Fitting a minibinder to an iron-dicitrate transporter subunit

A surface that mixes oily and charged side chains poses a chemical problem. Covering the oily parts is favorable, but covering a charge strips away its water, a cost that new interactions have to repay. The site considered here, on the iron-dicitrate transporter substrate-binding subunit from Enterobacteriaceae, is such a surface.

Target sequence: MVGKKREMQARLEQHKERMAQWASQLPKGTRVAFGTSREQQFNLHTQETWTGSVLASLGLNVPAAMAGASMPSIGLEQLLAVNPAWLLVAHYREESIVKRWQQDPLWQMLTARRSSRLLRSTVTPGRGCAVFAAERIAADTVKIFHHQPLTVVK

Starting binder, 89 residues: MTLKEELEEALRVIRANYGGAELRRIMTVPMESLSRPYRILRVVIRTRREFLRILADPNVSEEAYRDARERGDGARETLRELIRARRAQ

Predicted complex (target, then binder):
């Protein structure tokens, strides 16, 4: 019993240290929109969702809840009002609404319109151990920012 | 024509086609309560204002400037379509 308590405390401290280290490698205040993309829906994970809160804890600027919804279904115009610098999309596929948005003329007003800022997440929100999922999100985000310098196209 | 003059012309076009009270409502009410054309116009106006701020910032990166210019070009085309659709009514 005592050994498991100490082991759990050690894992929590390792987790805190890793998250702090990843956070230190990210540009504080950068606007990020993370969401689940389906054929007809984009569900934005705001600060009040678990995934959104993880991203916010890393120092990123994550959208606040909209009209009392922690995970609203939004259209392209609402995404443009947010105007994220980075768009992270779970379940991005050929039948994704984001694919259709890329063909919409309004897409050109989005800062994240370029493929280097439109990124697929392998993490499914709400699955697996929360500690490992949070660390995976943090590690993926840091990898993206280190490998994907900001570029201007056209 | 200078880039500043182009941005000022866009504002004149908006004022010529939308009333002052109408524009105040468009810029102040919640986005969710606006019709789609009004949501689009708000985005266009905010994109133009952002580009003006970037033009005034001597520390902006070349990358940020090109990004804002490209988005501004999209906003110009979108404004033309909004005005065309409004006049057709």
């Amino acid at each position: 019993m005592v050994g498991k308590k100490r082991e759990m405390q050690a894992r929590l401290e390792q987790h805190k240290e890793r998250m702090a280290q990843w956070a230190s490698q990210l540009p504080k205040g950068t606007r990020v929109a993370f969401g689940t993309s389906r054929e007809q829906q984009f569900n934005l994970h705001t600060q009040e969702t678990w995934t959104g809160s993880v991203l916010a804890s890393l120092g990123l600027n994550v959208p606040a809840a909209m009209a009392g919804a922690s995970m609203p279904s939004i259209g392209l115009e609402q995404l443009l009002a947010v105007n994220p610098a980075w768009l992270l999309v779970a379940h991005y596929r050929e039948e994704s609404i984001v694919k259709r948005w890329q063909q919409d003329p309004l897409w050109q007003m989005l800062t994240a319109r370029r493929s280097s800022r439109l990124l697929r997440s392998t993490v499914t929100p709400g699955r697996g151990c929360a500690v490992f999922a949070a660390e995976r999100i943090a590690a993926d985000t840091v990898k993206i920012f280190h490998h994907q310098p900001l570029t201007v196209v056209k | 024509m200078t880039l500043k003059e182009e941005l000022e012309e866009a504002l004149r076009v908006i004022r010529a086609n939308y009333g002052g009270a109408e524009l105040r409502r468009i810029m102040t009410v919640p986005m969710e309560s606006l019709s789609r054309p009004y949501r689009i116009l708000r985005v266009v106006i905010r994109t133009r204002r952002e580009f003006l701020r970037i033009l005034a910032d001597p520390n902006v990166s070349e990358e940020a400037y090109r990004d804002a210019r490209e988005r501004g070009d999209g906003a110009r085309e979108t404004l033309r379509e909004l005005i065309r659709a409004r006049r057709a009514q």

All structures and outcomes here are computed by a model, with nothing measured in a lab.

At the start, the binder's helix 3 lies against target Glu77, Leu80, Leu106 and Met109. Helix 4 also covers Met109 and forms salt bridges with target Arg113, Arg114 and Arg117. Each candidate is made from, and compared with, the best design so far, called the current lead.

1. Q: What does Ile40Arg/Thr47Glu do in helix 3? A: The candidate is predicted to bind far more weakly and is dropped. In the lead, binder Ile40 rests on target Leu106, and binder Thr47 grazes target Met109. Charge beside these oily residues may be costly, but the model finds no reliable pose, and this pair alone cannot assign blame.

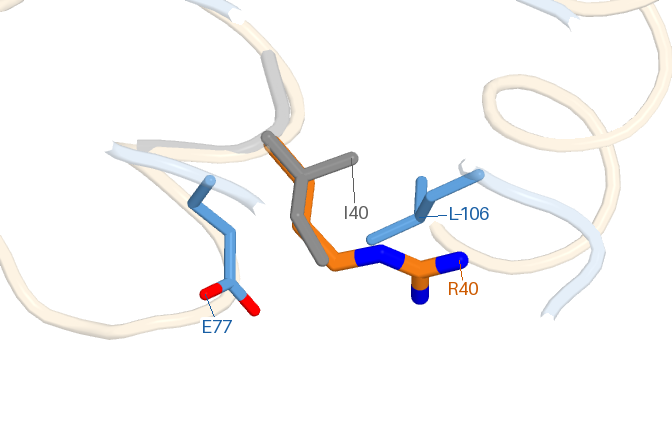
Ile40Arg laid onto the lead's pose, with the old side chain gray, the new one orange, and target Glu77 and Leu106 blue. In every panel, a dashed line is a polar contact in that particular model; the text goes by what most predictions agree on, which may be fewer bonds.

2. Q: How does Arg39Ser/Val43Asn fare on the same helix? A: By the model, it is far less likely to bind. Binder Arg39 only brushes target Glu77, while binder Val43 sits against target Leu80 and Met109. A polar amide probably suits that patch poorly, though the serine could also matter.

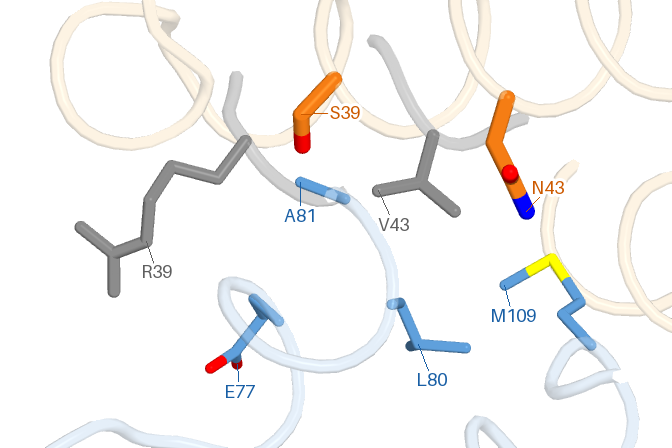
Arg39Ser/Val43Asn overlaid on the lead's pose, near target Glu77, Leu80 and Met109.

3. Q: What happens with Arg36Gln? A: It is expected to reduce affinity sharply. Arg36, in the binder's helix 3, lies against target Glu77 and forms a salt bridge with it. Glutamine is polar but neutral, and the candidate cannot be placed confidently, which suggests that the charge pair helps anchor the helix.

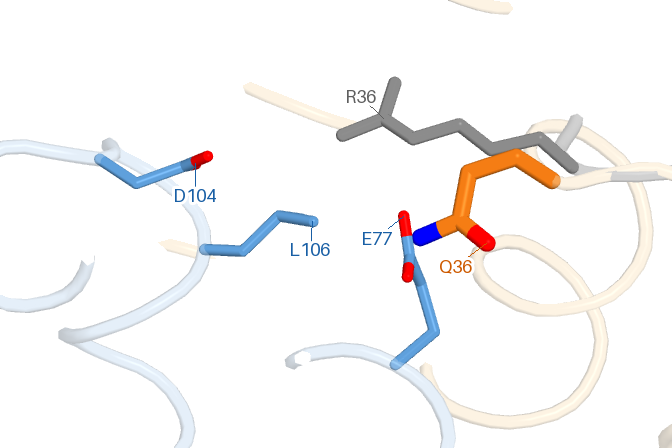
Arg36Gln on the lead's pose, with target Glu77, Asp104 and Leu106.

4. Q: Does Thr47Val/Glu63Tyr shift the balance? A: Predicted binding is about the same, so the starting design stays. Binder Val47 packs against target Met109, which threonine only grazed. In helix 4, binder Tyr63 gives up the salt bridge to target Arg117 and finds no steady partner, while binder Met31 leaves target Ala81. These changes may each be minor, or they may cancel.

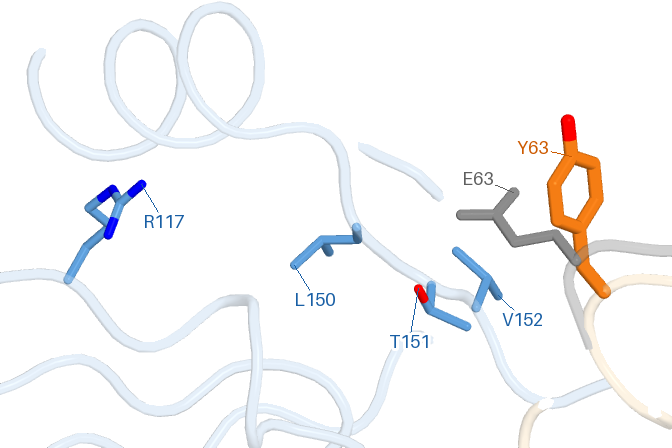
Glu63Tyr with target Arg117, Leu150, Thr151 and Val152.

5. Q: What about Glu63Phe/Arg71Val in helix 4? A: It is predicted to bind more weakly, with no dependable pose. Besides the salt bridge from binder Glu63, it removes binder Arg71, which lies along target Met109, Leu110 and Thr111 and hydrogen-bonds to Thr111. Candidate 4 tolerates an aromatic residue at 63, so the lost arginine is the likelier cause.

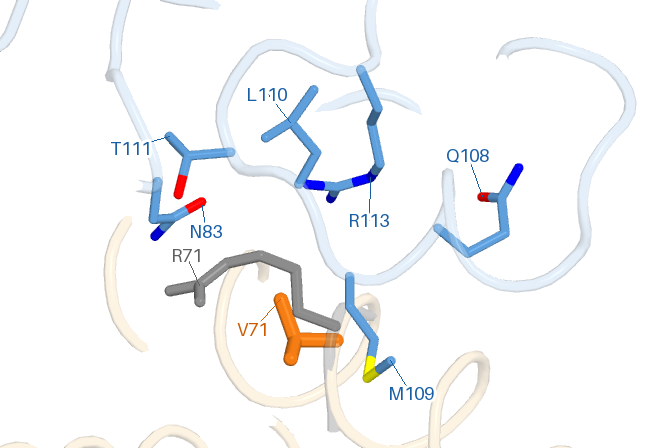
Arg71Val overlaid on the lead's pose, beside target Met109, Leu110, Thr111 and Arg113.

6. Q: What does Ile40Arg do alone? A: It is predicted to bind far more tightly and becomes the current lead. Binder Arg40 keeps isoleucine's contact with target Leu106 and adds salt bridges to target Glu77 and Asp104. Its hydrocarbon stem seems to serve the oily residue while its charged tip reaches the acids. Nearby packing shifts too: binder Val43 moves from target Met109 to Leu106, and binder Thr47 settles against Met109. In hindsight, Thr47Glu appears to be what sinks candidate 1.

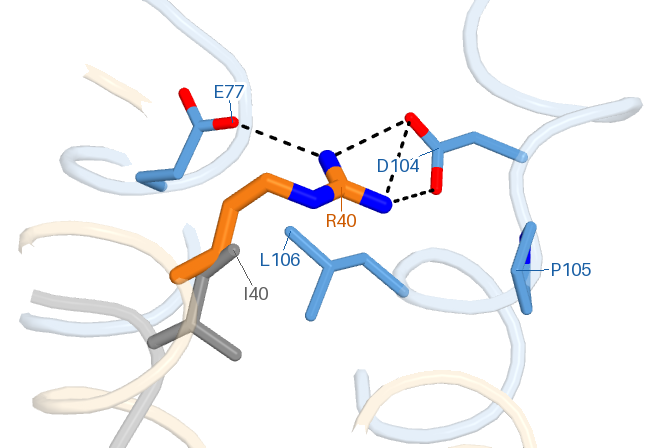
Ile40Arg among target Glu77, Asp104, Pro105 and Leu106.

7. Q: With Arg40 carried forward, how does Glu50Leu/Gly74Ala do? A: A large drop in affinity is expected. Binder Glu50, in helix 3, hardly reaches target Asn83, and binder Gly74, in helix 4, skims target Pro105, Gln108 and Met109. The candidate has no reliable pose, and such light contacts do not explain the loss.

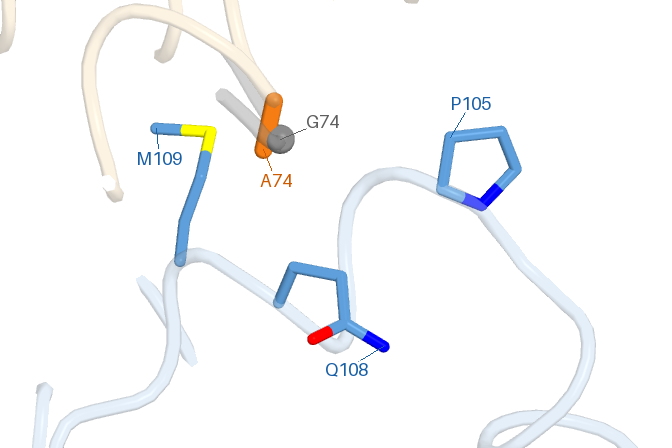
Gly74Ala facing target Pro105, Gln108 and Met109.

8. Q: What follows from Arg40Phe/Thr78Glu? A: The model makes binding far less likely. Phenylalanine cannot reproduce binder Arg40's salt bridges to target Glu77 and Asp104. In helix 4, glutamate puts a charge where binder Thr78 meets target Leu106. Either mutation could account for the failure to settle into a clear pose.

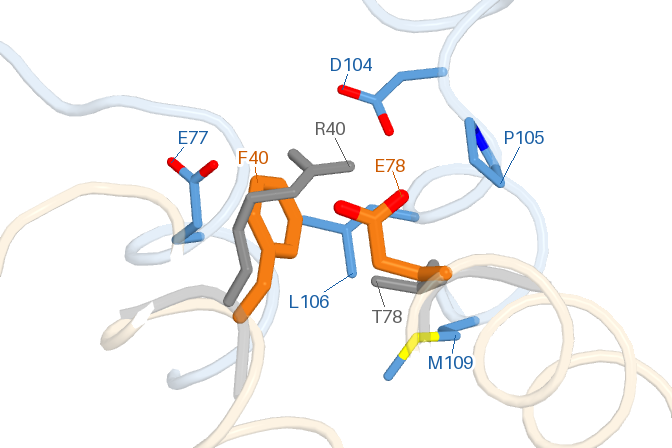
Arg40Phe/Thr78Glu on the lead's pose, with target Glu77, Asp104, Leu106 and Met109.

9. Q: How does Arg71Lys compare? A: It is predicted to bind far more weakly, and its placement is uncertain. Binder Arg71 touches target Met109 and hydrogen-bonds to target Thr111, despite the like charge of target Arg113 nearby. Lysine is also positive, so arginine's reach or its flat, hydrogen-bonding tip probably matters beyond charge.

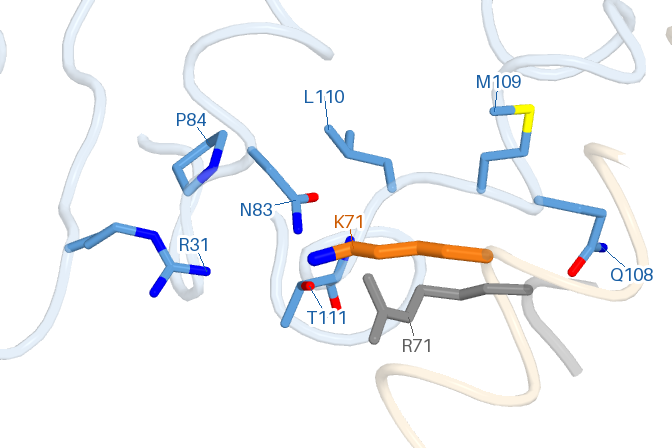
Arg71Lys laid onto the lead's pose, near target Met109, Leu110 and Thr111.

10. Q: What is the effect of Glu70Tyr/Arg71Leu in helix 4? A: The pair is expected to reduce affinity greatly. Binder Tyr70 trades salt bridges with target Arg113 and Arg114 for packing against target Gln108 and Arg114 and a hydrogen bond to Arg113. Binder Leu71 still touches target Met109 but loses the hydrogen bond to Thr111, and helix 3 sheds some packing. The new contacts apparently fail to repay these losses.

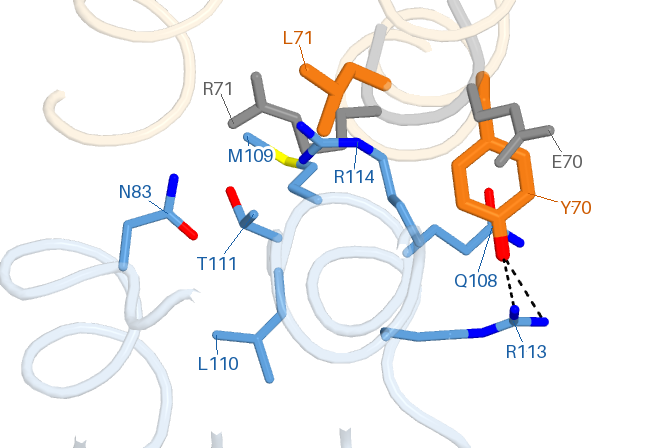
Glu70Tyr/Arg71Leu with target Gln108, Met109, Thr111, Arg113 and Arg114.

11. Q: And reversing the charge with Arg71Asp? A: This candidate is far less likely to bind, by the model, which gives no trustworthy pose. Aspartate would remove the repulsion from target Arg113, but it is probably too short to replace arginine's contacts with target Met109 and Thr111.

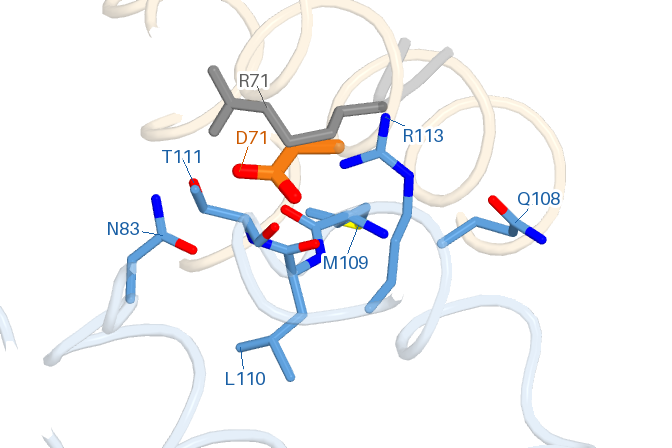
Arg71Asp on the lead's pose, beside target Met109, Thr111 and Arg113.

12. Q: How does helix 3 respond to Val43His? A: Binding is predicted to be much weaker. In the current lead, binder Val43 nestles against target Leu80 and Leu106. The histidine variant cannot be placed reliably, perhaps because a rigid, polar ring fits badly between the leucines.

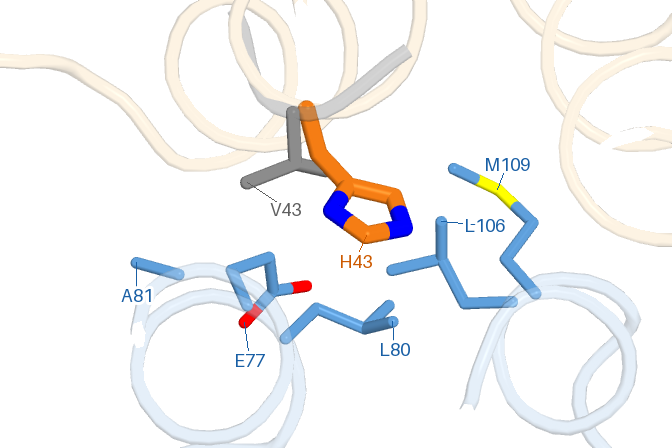
Val43His overlaid on the lead's pose, with target Leu80, Ala81 and Leu106.

13. Q: What does Val43Leu do at the same spot? A: It is expected to enhance affinity and becomes the current lead. Binder Leu43 keeps valine's contact with target Leu80 and reaches target Glu77 and Ala81 in place of Leu106. A slightly longer aliphatic chain seems to fill this space better. Binder Glu81 also comes to rest on target Pro105, close to the like charge of target Asp104.

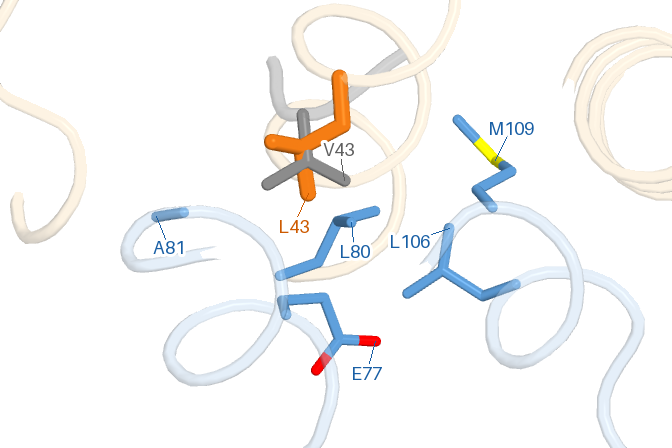
Val43Leu among target Glu77, Leu80, Ala81 and Leu106.

14. Q: With Arg40 and Leu43 in place, what does Arg36Ile/Arg39Tyr bring? A: It is predicted to bind far more weakly, without a clear pose. Both binder arginines lie against target Glu77, and Arg36 forms salt bridges with it and with target Asp104. Losing those charge pairs is a plausible cause, as in candidate 3, though Tyr39 may contribute.

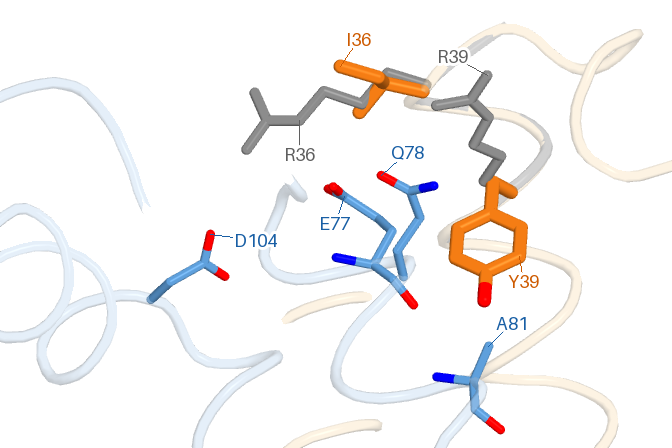
Arg36Ile/Arg39Tyr on the lead's pose, near target Glu77, Gln78 and Asp104.

15. Q: What about a larger side chain, Leu43Tyr? A: By the model, binding becomes far less likely, and no firm pose emerges. Binder Leu43 fits against target Glu77, Leu80 and Ala81. Taken with histidine, tyrosine suggests that this space has little tolerance for bulky rings bearing polar groups.

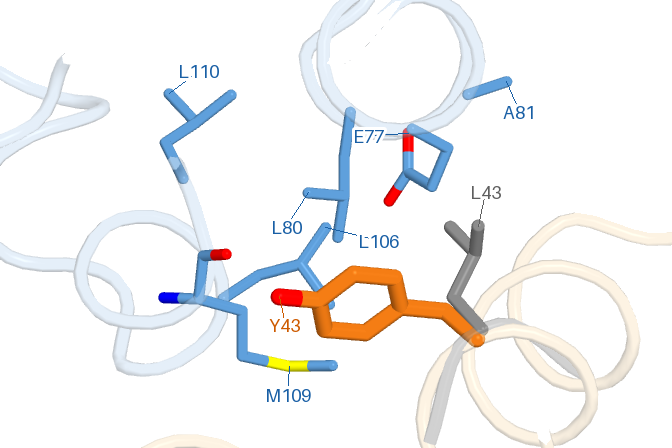
Leu43Tyr laid onto the lead's pose, with target Glu77, Leu80, Ala81 and Leu106.

16. Q: How does Arg36Glu fare? A: It is expected to reduce affinity. The salt bridges to target Glu77 and Asp104 vanish, and binder Glu36 sits near target Glu77, which presumably repels it. The contacts do not explain why this loss is milder than glutamine's, although the lead now has Arg40 to engage the same acids.

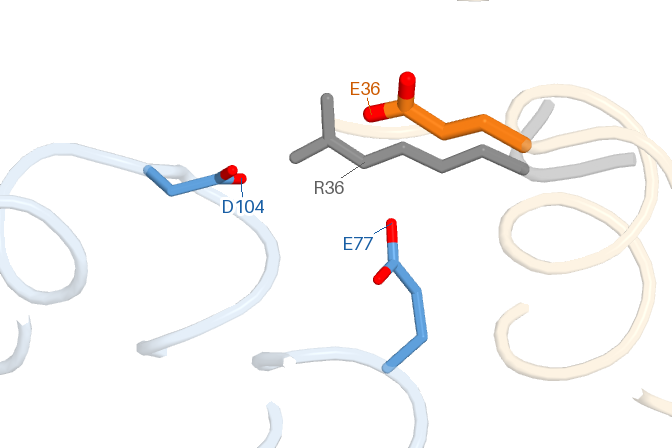
Arg36Glu beside target Glu77 and Asp104.

17. Q: What does Gly74His do in helix 4? A: The candidate is predicted to bind more weakly. Binder His74 packs against target Gln108, which glycine only skimmed. Some contacts form elsewhere, but binder Arg40 stops packing against target Glu77, the binder's own Glu77 leaves target Pro105, and binder Thr78 loses its hydrogen bond to the backbone of target Leu106. The added bulk may nudge the helix out of position.

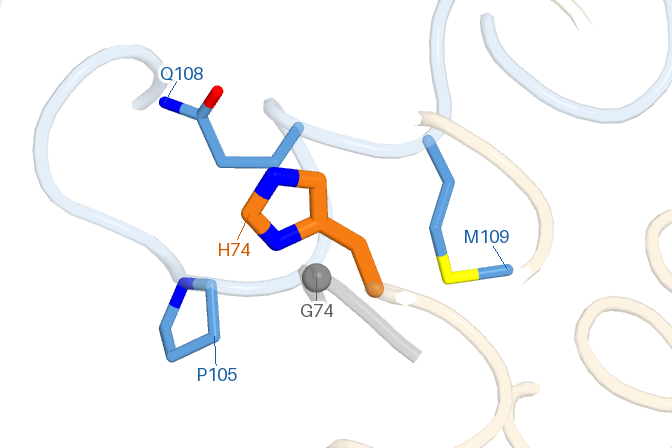
Gly74His with target Pro105, Gln108 and Met109.

18. Q: What comes of Ala75Phe/Glu81Gln on that helix? A: It is predicted to bind more tightly and becomes the current lead. Binder Phe75 meets target Met109, as alanine did, but offers a broader surface. Binder Gln81 only grazes target Pro105 and removes a negative charge near target Asp104. Elsewhere, binder Arg46 gains a hydrogen bond to the backbone of target Ala81, and binder Thr78 reaches Met109 as binder Val44 leaves it. Better packing, less repulsion or both could be responsible.

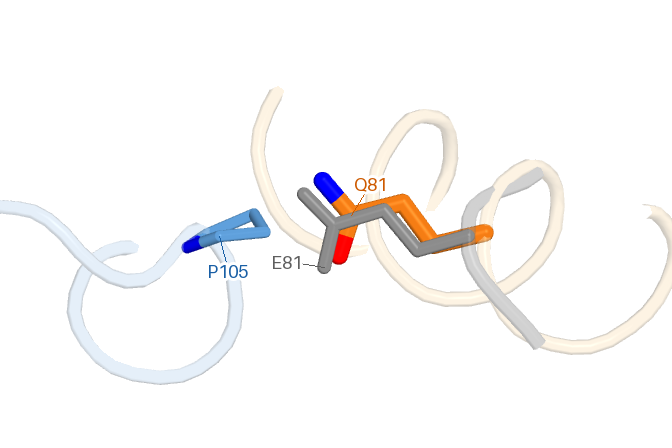
Glu81Gln next to target Pro105.

The best design overall is Ile40Arg/Val43Leu/Ala75Phe/Glu81Gln. Its interface is modelled with confidence, and it is predicted to bind far more tightly than the start.

Final sequence: MTLKEELEEALRVIRANYGGAELRRIMTVPMESLSRPYRRLRLVIRTRREFLRILADPNVSEEAYRDARERGDGFRETLRQLIRARRAQ

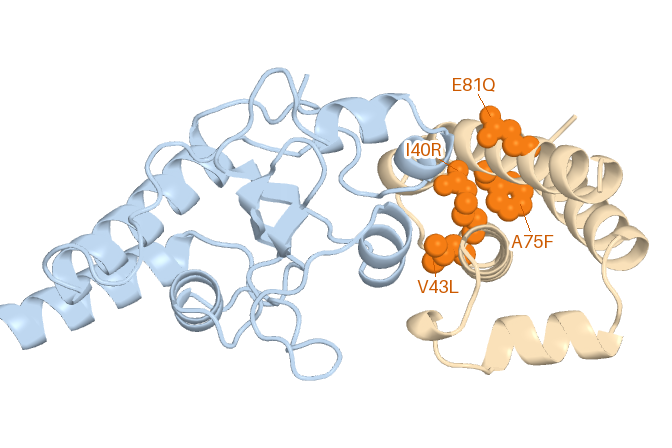
The final complex, with the target pale blue, the binder pale orange and the side chains that differ from the start as orange spheres.

What does this target want from a binder? On helix 3, the predictions favor arginines at 36 and 40 to pair with target Glu77 and Asp104. They also favor a medium-sized aliphatic residue at 43 against target Leu80, with leucine the best of those tried.

On helix 4, they favor arginine at 71 along target Met109, where even lysine is no substitute, and glycine at 74. The best design also keeps binder Asp67 and Glu70 opposite target Arg113 and Arg114, binder Phe75 and Thr78 on target Met109, and a neutral residue at binder position 81, though none of these is tested alone.

The predictions argue against removing the positive charge at binder position 36, placing polar groups or polar rings at 43, and adding bulk at 74. An acid at 47 is also disfavored, and possibly one at 78, since both would face the target's oily patch.